Mutating a nanobody against a Granulicella DUF1425 domain-containing protein

Target sequence: MNRMRLLAGAGVVMVLAGVSGCRSPYVQADVKNASGATVNLVEVDYPSASFGVQSLAPGAEFHYRFKILGEGETQILWTDAAEKQHTVKGPSLHEGLQGPLMVTITGATATWETQLH

Starting nanobody, numbered sequentially along the chain: EVQLVESGGGLVQAGESLRLSCAASGSISDFHHAGWYRQPPGKQREGVAAIFANGNEIYAESVKGRFAISKANAKNTVYLQMNSLRPEDTAVYYCKVRLGGVDYWGQGTQVTVSS

Co-folded model of the target and the binder:
Amino acid sequence: MNRMRLLAGAGVVMVLAGVSGCRSPYVQADVKNASGATVNLVEVDYPSASFGVQSLAPGAEFHYRFKILGEGETQILWTDAAEKQHTVKGPSLHEGLQGPLMVTITGATATWETQLH
Amino acid sequence: EVQLVESGGGLVQAGESLRLSCAASGSISDFHHAGWYRQPPGKQREGVAAIFANGNEIYAESVKGRFAISKANAKNTVYLQMNSLRPEDTAVYYCKVRLGGVDYWGQGTQVTVSS
């Protein structure tokens, strides 16, 4: 009779995998500087707000997560080492999207990659 | 609707400090970006400092090390601490906040720095 009590304890504890279903409704943004020089005054605008960083060294990445309220285009702005400002438009986003978003500064321009749903 | 009121401007001598305040009213619970801009006499409006949703701050080169932006979310207020003021800092100072994809601007407060 003691054998049945051992089986119940082990199996029940491991079935808590349902806890992994608690997901954040956020975009996970990654800003990467692949331009080969430090960029300054880096700003990413999204429909509900903006995030930014004073400077981003060559090869550096900046991570931020945000929640989308409303709809609209994205854009990234930066100032290069020659003090020239750049603006590159990104995808239009709508409320409720979540998942990864990457923007990579490649020089005078930038590329956006998303897997939002 | 968001309304912004700047205060704290005035006449000061070079080397002195001022603290500007920008109080927001209305629906600002989602307010995540604020900035200070200035328009010197006879010149175009220029950016001074910004604070972003991630808490990061950026500054124009001419004010780095002298000015500090901050916000107090509990008071719906953005501040600009201006130290070591110079005559070239003379301008009308404006605050801006971004909410719902829209920029809102204050009416401006005059800062005059005498030599």
């Amino acid at each position: 009779m003691n054998r049945m009590r051992l089986l119940a304890g082990a199996g029940v504890v491991m079935v808590l995998a349902g806890v992994s279903g608690c997901r954040s409704p956020y975009v996970q943004a990654d800003v990467k500087n692949a331009s080969g020089a430090t960029v300054n005054l880096v700003e990413v605008d999204y429909p509900s707000a903006s995030f930014g960083v004073q400077s981003l060294a060559p090869g550096a990445e900046f991570h931020y997560r945000f929640k989308i309220l409303g709809e609209g285009e994205t854009q990234i702005l930066w100032t290069d080492a020659a003090e020239k400002q750049h603006t590159v438009k990104g995808p239009s986003l709508h409320e409720g999207l979540q998942g990864p978003l990457m923007v990579t500064i490649t020089g005078a321009t930038a590329t956006w990659e998303t897997q939002l749903h | 609707e968001v309304q912004l009121v700047e205060s704290g401007g005035g006449l000061v001598q070079a080397g002195e400090s001022l603290r500007l305040s920008c109080a927001a009213s209305g629906s600002i619970s989602d307010f995540h970006h604020a900035g200070w801009y200035r328009q010197p006499p006879g010149k175009q409006r220029e950016g001074v400092a910004a604070i972003f949703a991630n808490g990061n701050e950026i500054y124009a080169e001419s004010v780095k090390g002298r000015f500090a932006i901050s916000k107090a979310n509990a008071k719906n207020t953005v501040y600009l601490q201006m130290n070591s003021l110079r005559p070239e800092d003379t301008a009308v100072y404006y605050c801006k906040v971004r909410l719902g994809g829209v920029d809102y601007w204050g009416q401006g407060t005059q800062v005059t720095v005498s030599s």

All structures and binding effects here are model predictions, and experiments might show something different.

Step 1. Q: In the starting binder, our first baseline, N54 lies against target F51 and Y64 and hydrogen-bonds to the target's G52 backbone. Binder I58 rests on target L41, V53 and Q54, while R98 grazes target Y46 and S48 to S50, and G100 grazes target P47. What do N54->T, I58->N, R98->K and G100->F do together? A: They are predicted to be harmful, so the baseline stays. No reliable binding pose emerges to show which mutation is responsible.

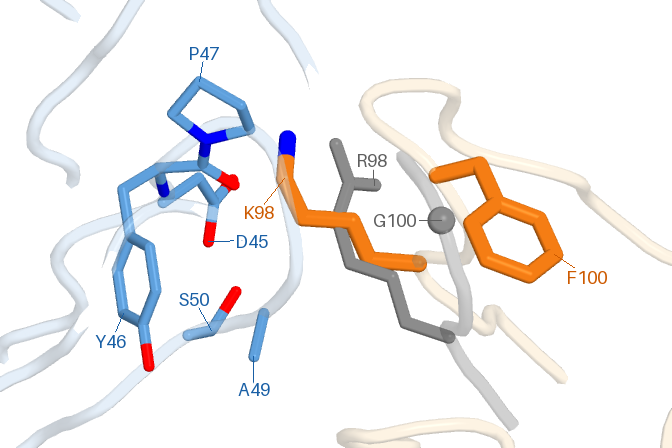
R98->K and G100->F near target D45, Y46, P47 and S50, with old side chains gray, new ones orange and target residues blue. In every panel, a dashed line is a polar contact in that particular model; some don't hold up in repeat predictions, and the text doesn't count them.

Step 2. Q: Binder F52 covers target E43, S50, F51 and G52, and its CDR2 neighbor N54 meets target F51, G52 and Y64. How do F52->S and N54->R fare? A: The result is a poorer predicted binder, with no dependable pose, and is dropped. Either mutation could disturb CDR2 packing.

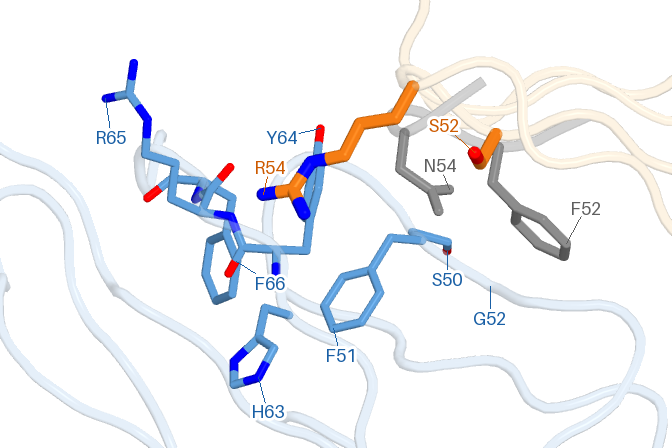
F52->S and N54->R, overlaid on the baseline pose, near target S50, F51 and Y64.

Step 3. Q: Binder H33 touches target S50, N54 meets target F51, G52 and Y64, and I58 contacts target L41, V53 and Q54. What about H33->N, N54->H and I58->W? A: This set is predicted to be very harmful and is discarded. Its placement is uncertain, though tryptophan may be too bulky at position 58.

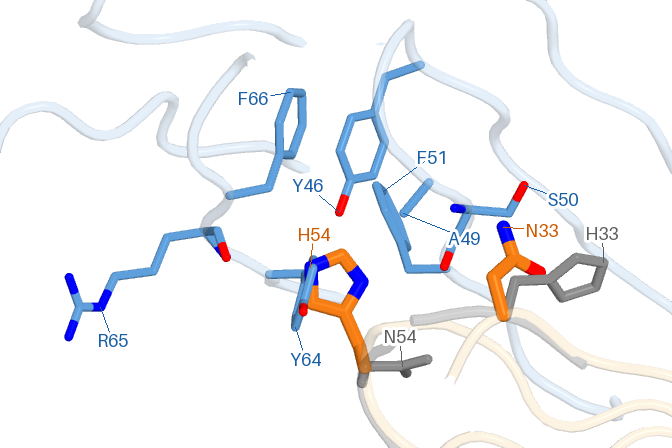
H33->N and N54->H, overlaid on the baseline pose, near target S50, F51 and Y64.

Step 4. Q: Suppose F52->A alone replaces the ring lying over target E43 and S50 to G52. What follows? A: A poorer predicted binder, so phenylalanine stays. No clear pose is found, probably because a methyl group cannot cover the same surface.

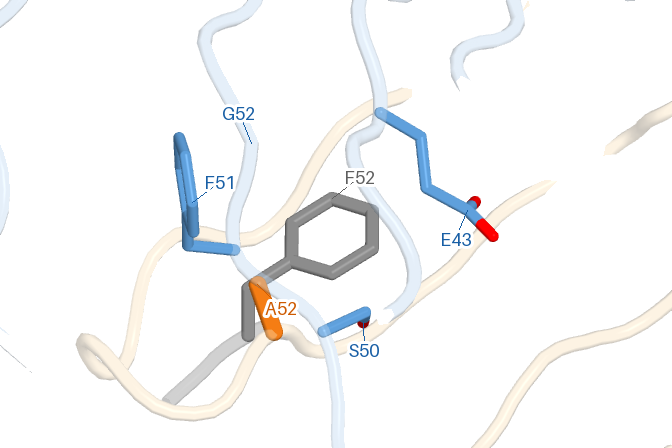
F52->A beside target E43, S50, F51 and G52.

Step 5. Q: Binder D30 has no consistent contact, I58 sits on target L41, V53 and Q54, and R98 brushes target Y46 and S48 to S50. What comes of D30->S, I58->W and R98->E? A: They make a much poorer predicted binder and are rejected. The pose is unresolved; tryptophan's bulk or a new negative charge near target D45 could be responsible.

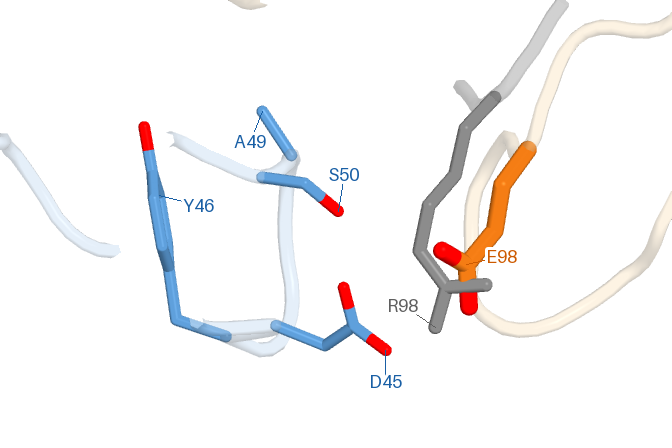
R98->E, overlaid on the baseline pose, near target D45, Y46, A49 and S50.

Step 6. Q: What if F52->D puts aspartate where the ring meets target E43 and S50 to G52? A: It is predicted to be harmful and is not kept. Without a trustworthy pose, we can only infer lost packing, as with alanine, and perhaps repulsion from target E43.

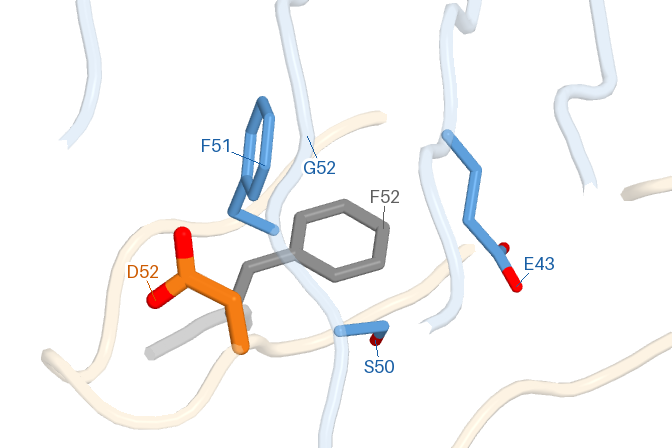
F52->D beside target E43, S50, F51 and G52.

Step 7. Q: Binder F52 covers that same patch, N54 meets target F51, G52 and Y64, and G100 skims target P47. How do F52->Y, N54->K and G100->P compare? A: They give a better predicted binder, which becomes the baseline. Y52 retains the ring's packing and hydrogen-bonds to target E43, K54 contacts only target Y64, and P100 leans on target S48 and L69. Hydrogen bonds form from the binder's G47 backbone to target Q85 and from binder R98 to target S50, while binder A53 loses its backbone bond to S50. Keeping an aromatic ring while adding contacts may help, but no mutation is isolated.

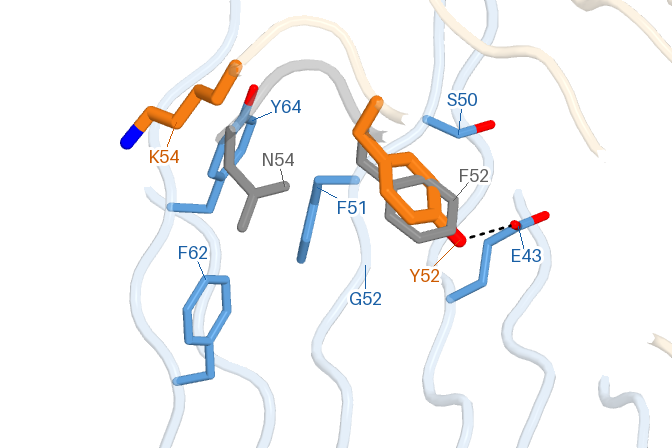
F52->Y and N54->K near target E43, S50, F51 and Y64.

Step 8. Q: Binder H32 now rests on target A49, H33 and Y52 both touch target S50 and hydrogen-bond to target E43, and K54 contacts target Y64. What do H32->N and H33->S do alongside the reversions Y52->F and K54->N? A: The combination is predicted to be very helpful and is carried forward. N32 still meets target A49, S33 bonds to target E43, F52 keeps its packing, and N54 grazes target Y64. Binder Y37 meets target Q85 as the G47 bond disappears, binder R98 loses contacts with target Y46 and A49, and binder E46 approaches the like-charged target E83. Smaller CDR1 side chains may let the nanobody seat better.

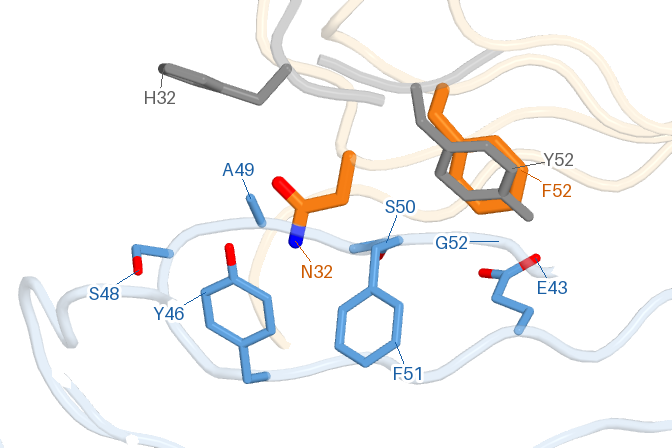
Y52->F and H32->N near target E43, A49, S50 and F51.

Step 9. Q: Binder N54 brushes target Y64, N56 hydrogen-bonds to the target's G52 backbone, R98 now forms a salt bridge with target D45, and D103 grazes target Q75. What of N54->T, N56->F, R98->F and D103->Q? A: They are predicted to be harmful, and the baseline stands. T54 has no lasting contact, F56 only skims target G52, F98 lies against target D45, and binder I58 leaves target V53. Q103 hydrogen-bonds to target Q75 and binder K96 pairs with target D45, apparently too little to offset the losses.

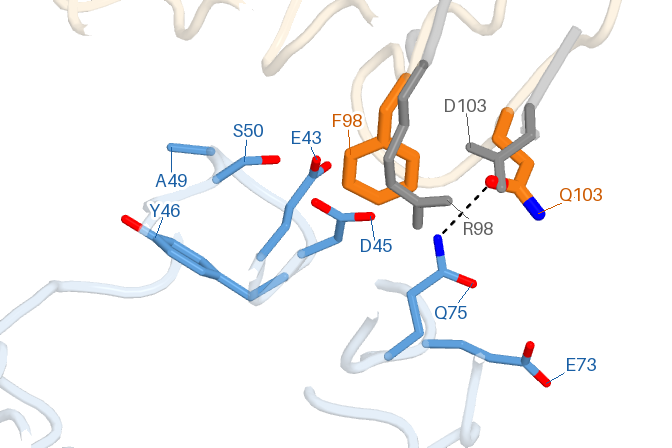
R98->F and D103->Q near target E43, D45 and Q75.

Step 10. Q: Binder S33 hydrogen-bonds to target E43, as the backbone of binder Y59 does to target Q54. How do S33->R and Y59->L fare? A: This much poorer predicted binder is dropped. It has no settled pose; arginine complements glutamate's charge but may not fit where serine did.

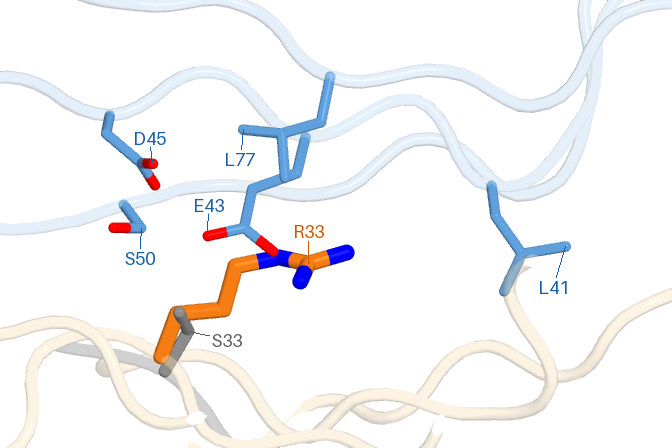
S33->R, overlaid on the baseline pose, near target L41, E43 and D45.

Step 11. Q: Binder N32 touches target A49, S33 bonds to target E43, F52 covers target E43 and S50 to G52, and R98 pairs with target D45. What follows N32->M, S33->N, F52->L and R98->A? A: The set is predicted to be very harmful, and none of it is kept. No convincing complex emerges, plausibly because the ring and salt bridge vanish together.

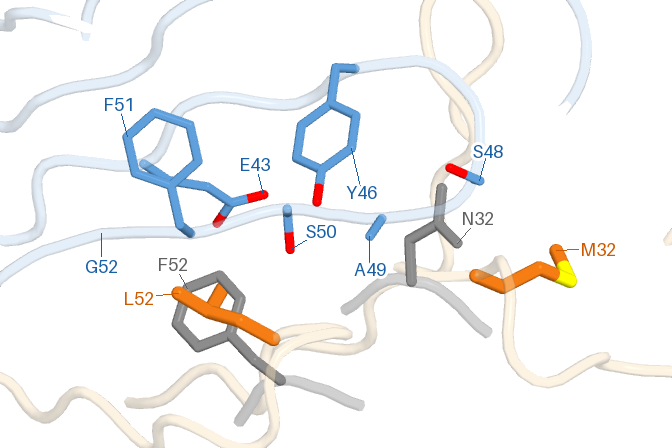
F52->L and N32->M near target E43, A49, S50 and F51.

Step 12. Q: Binder N32 meets target A49, binder A50 grazes target L41 and E43, Y59 bonds to target Q54, and R98 pairs with target D45. What about N32->G, A50->F, Y59->W and R98->N? A: A poorer predicted binder results and is set aside. G32 and F50 make only glancing contacts, W59 keeps the backbone bond, and N98 hydrogen-bonds to target D45 and S50. Binder Y37 and N54 gain hydrogen bonds to target Q85 and Y64 respectively, and P100 settles against target P47. These additions may not repay the lost charge pairing and packing.

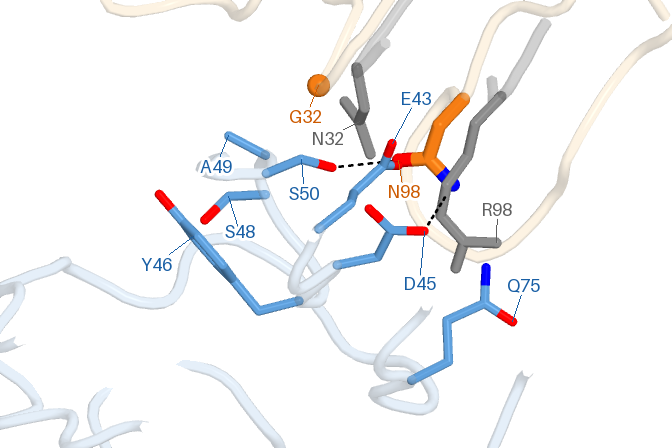
R98->N and N32->G near target D45, A49 and S50.

Step 13. Q: Binder N32, S33 and R98 engage target A49, E43 and D45 respectively, and I58 covers target L41 and G52 to Q54. What do N32->F, S33->N, I58->W and R98->S do? A: They are predicted to be very harmful and are discarded. The pose is uncertain. Every variant containing W58 has fared very badly, suggesting crowding, although that mutation never came alone.

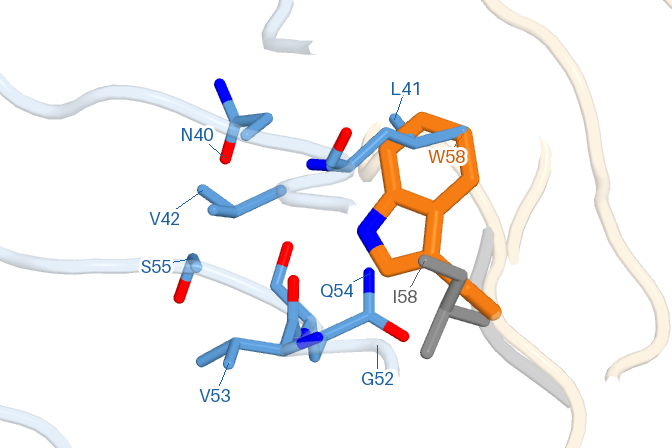
I58->W, overlaid on the baseline pose, near target L41, V53 and Q54.

Step 14. Q: Binder R98 lies against target D45 in a salt bridge. What happens with R98->K alone, which preserves the charge? A: It is a much poorer predicted binder, so arginine remains. No reliable pose is found. Charge alone seems insufficient: arginine's flat guanidinium group offers reach and hydrogen-bond geometry that lysine lacks.

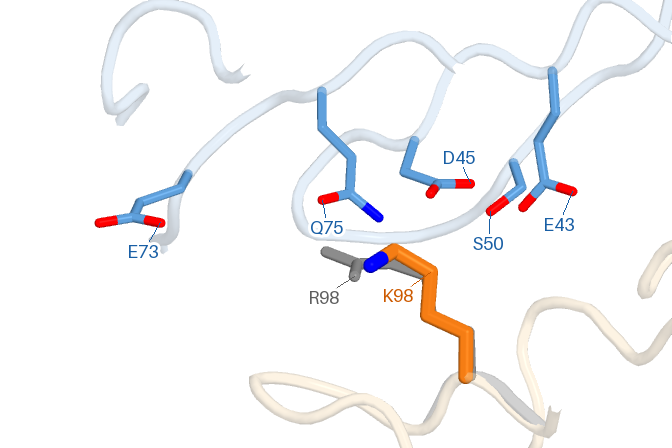
R98->K, overlaid on the baseline pose, near target E43, D45 and S50.

Step 15. Q: Binder F52 and I58 together cover target L41, E43 and S50 to Q54, while K96 and R98 form salt bridges with target E43 and D45 respectively. How do F52->K, I58->Q, K96->L and R98->A compare? A: They are predicted to be very harmful, leaving the baseline unchanged. The binder cannot be placed reliably, probably because both nonpolar packing and charge pairing are removed.

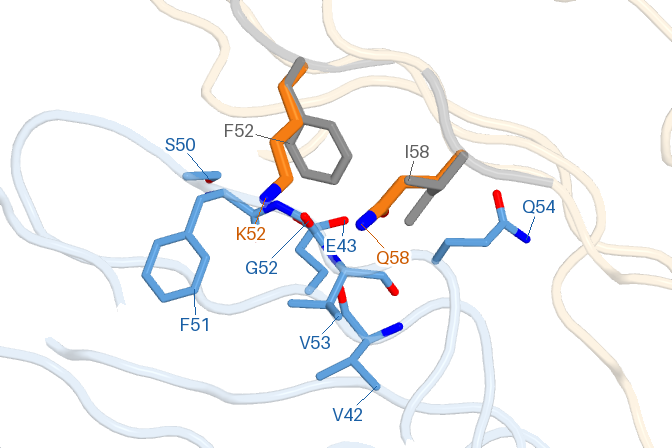
I58->Q and F52->K, overlaid on the baseline pose, near target E43, G52 and Q54.

Step 16. Q: Binder A53 has no consistent contact, and N56 hydrogen-bonds to the target's G52 backbone. What comes of A53->G and N56->D? A: The pair is predicted to be helpful and joins the baseline. Neither new residue contacts the target steadily, and binder I58 loses its packing with target V53, so the contacts do not explain the gain. The CDR2 turn may simply form more easily.

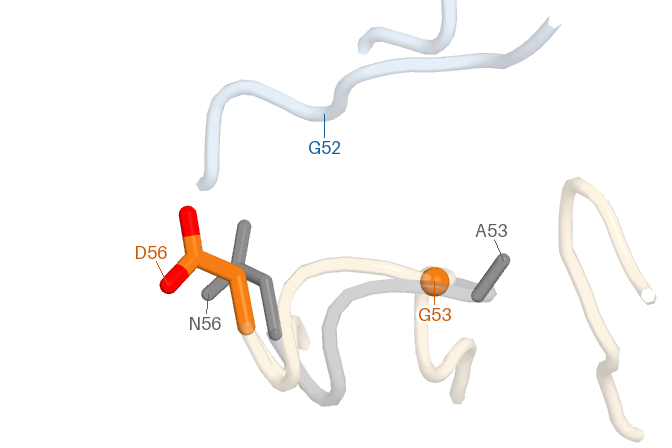
N56->D and A53->G near target G52.

Step 17. Q: Binder R98 pairs with target D45, and G101 brushes target P47. What about R98->T and G101->I? A: They yield a much poorer predicted binder and are rejected. T98 only grazes target E43 and D45, and I101 has no stable contact, though binder N32 gains a hydrogen bond to the target's Y46 backbone. Given step 14, losing arginine is the likelier cause.

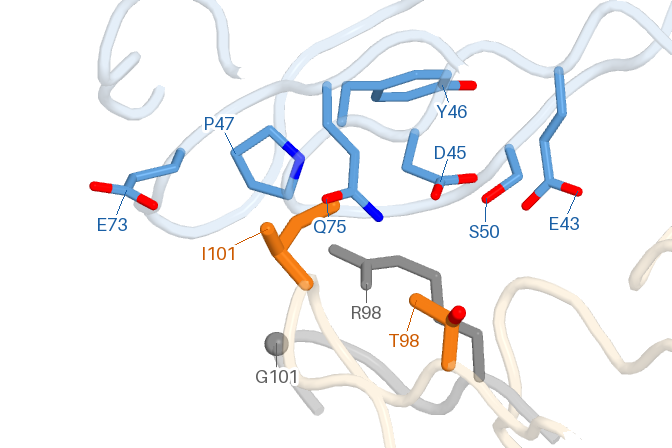
R98->T and G101->I near target E43, D45 and P47.

Step 18. Q: Binder P100 lightly touches target P47. What does the reversion P100->G do? A: It is predicted to be helpful and is kept. G100 makes no steady contact, but binder N32 gains a hydrogen bond to the target's S48 backbone. A more flexible CDR3 may let CDR1 settle, so a mutation carried in a helpful set, as proline was in step 7, can be worth retesting alone.

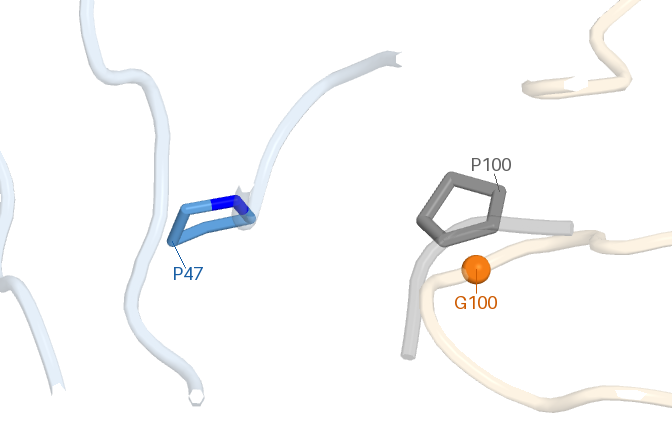
P100->G near target P47.

The best design overall, a much better predicted binder than the start, retains H32->N, H33->S, A53->G and N56->D: EVQLVESGGGLVQAGESLRLSCAASGSISDFNSAGWYRQPPGKQREGVAAIFGNGDEIYAESVKGRFAISKANAKNTVYLQMNSLRPEDTAVYYCKVRLGGVDYWGQGTQVTVSS

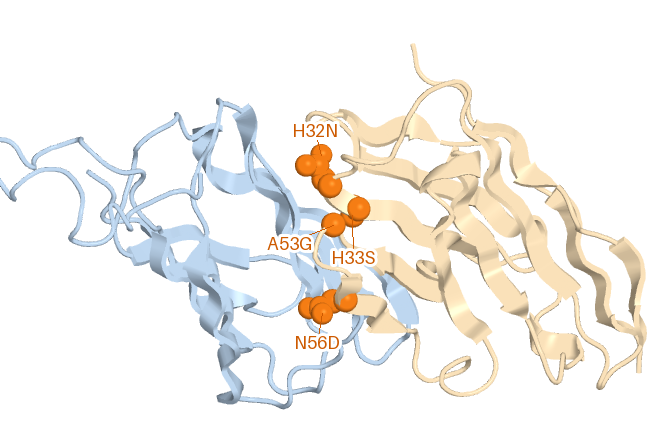
The final complex, with the target pale blue, the binder pale orange and side chains that differ from the start as orange spheres.

What does this target want from a binder? The predictions favor arginine at binder position 98 to pair with target D45, and an aromatic ring at 52 over target E43 and S50 to G52. Single mutations support both. Evidence from combined mutations favors a moderately sized nonpolar residue, isoleucine, at 58 against target L41 and G52 to Q54. It also favors compact polar residues in CDR1, with N32 meeting target S48 and A49, and S33 hydrogen-bonding to target E43. Around these, binder N54 bonds to target Y64, the binder's Y59 backbone bonds to target Q54, and framework Y37 rests on target Q85. Binder G53 and D56, tested together, and G100 are favored despite lacking steady contacts.

The predictions argue against replacing R98, even with lysine, and against a small or acidic residue at 52. Less certainly, they disfavor tryptophan at 58 and a large side chain at 33. New hydrogen bonds elsewhere do not appear to compensate for giving up the central contacts.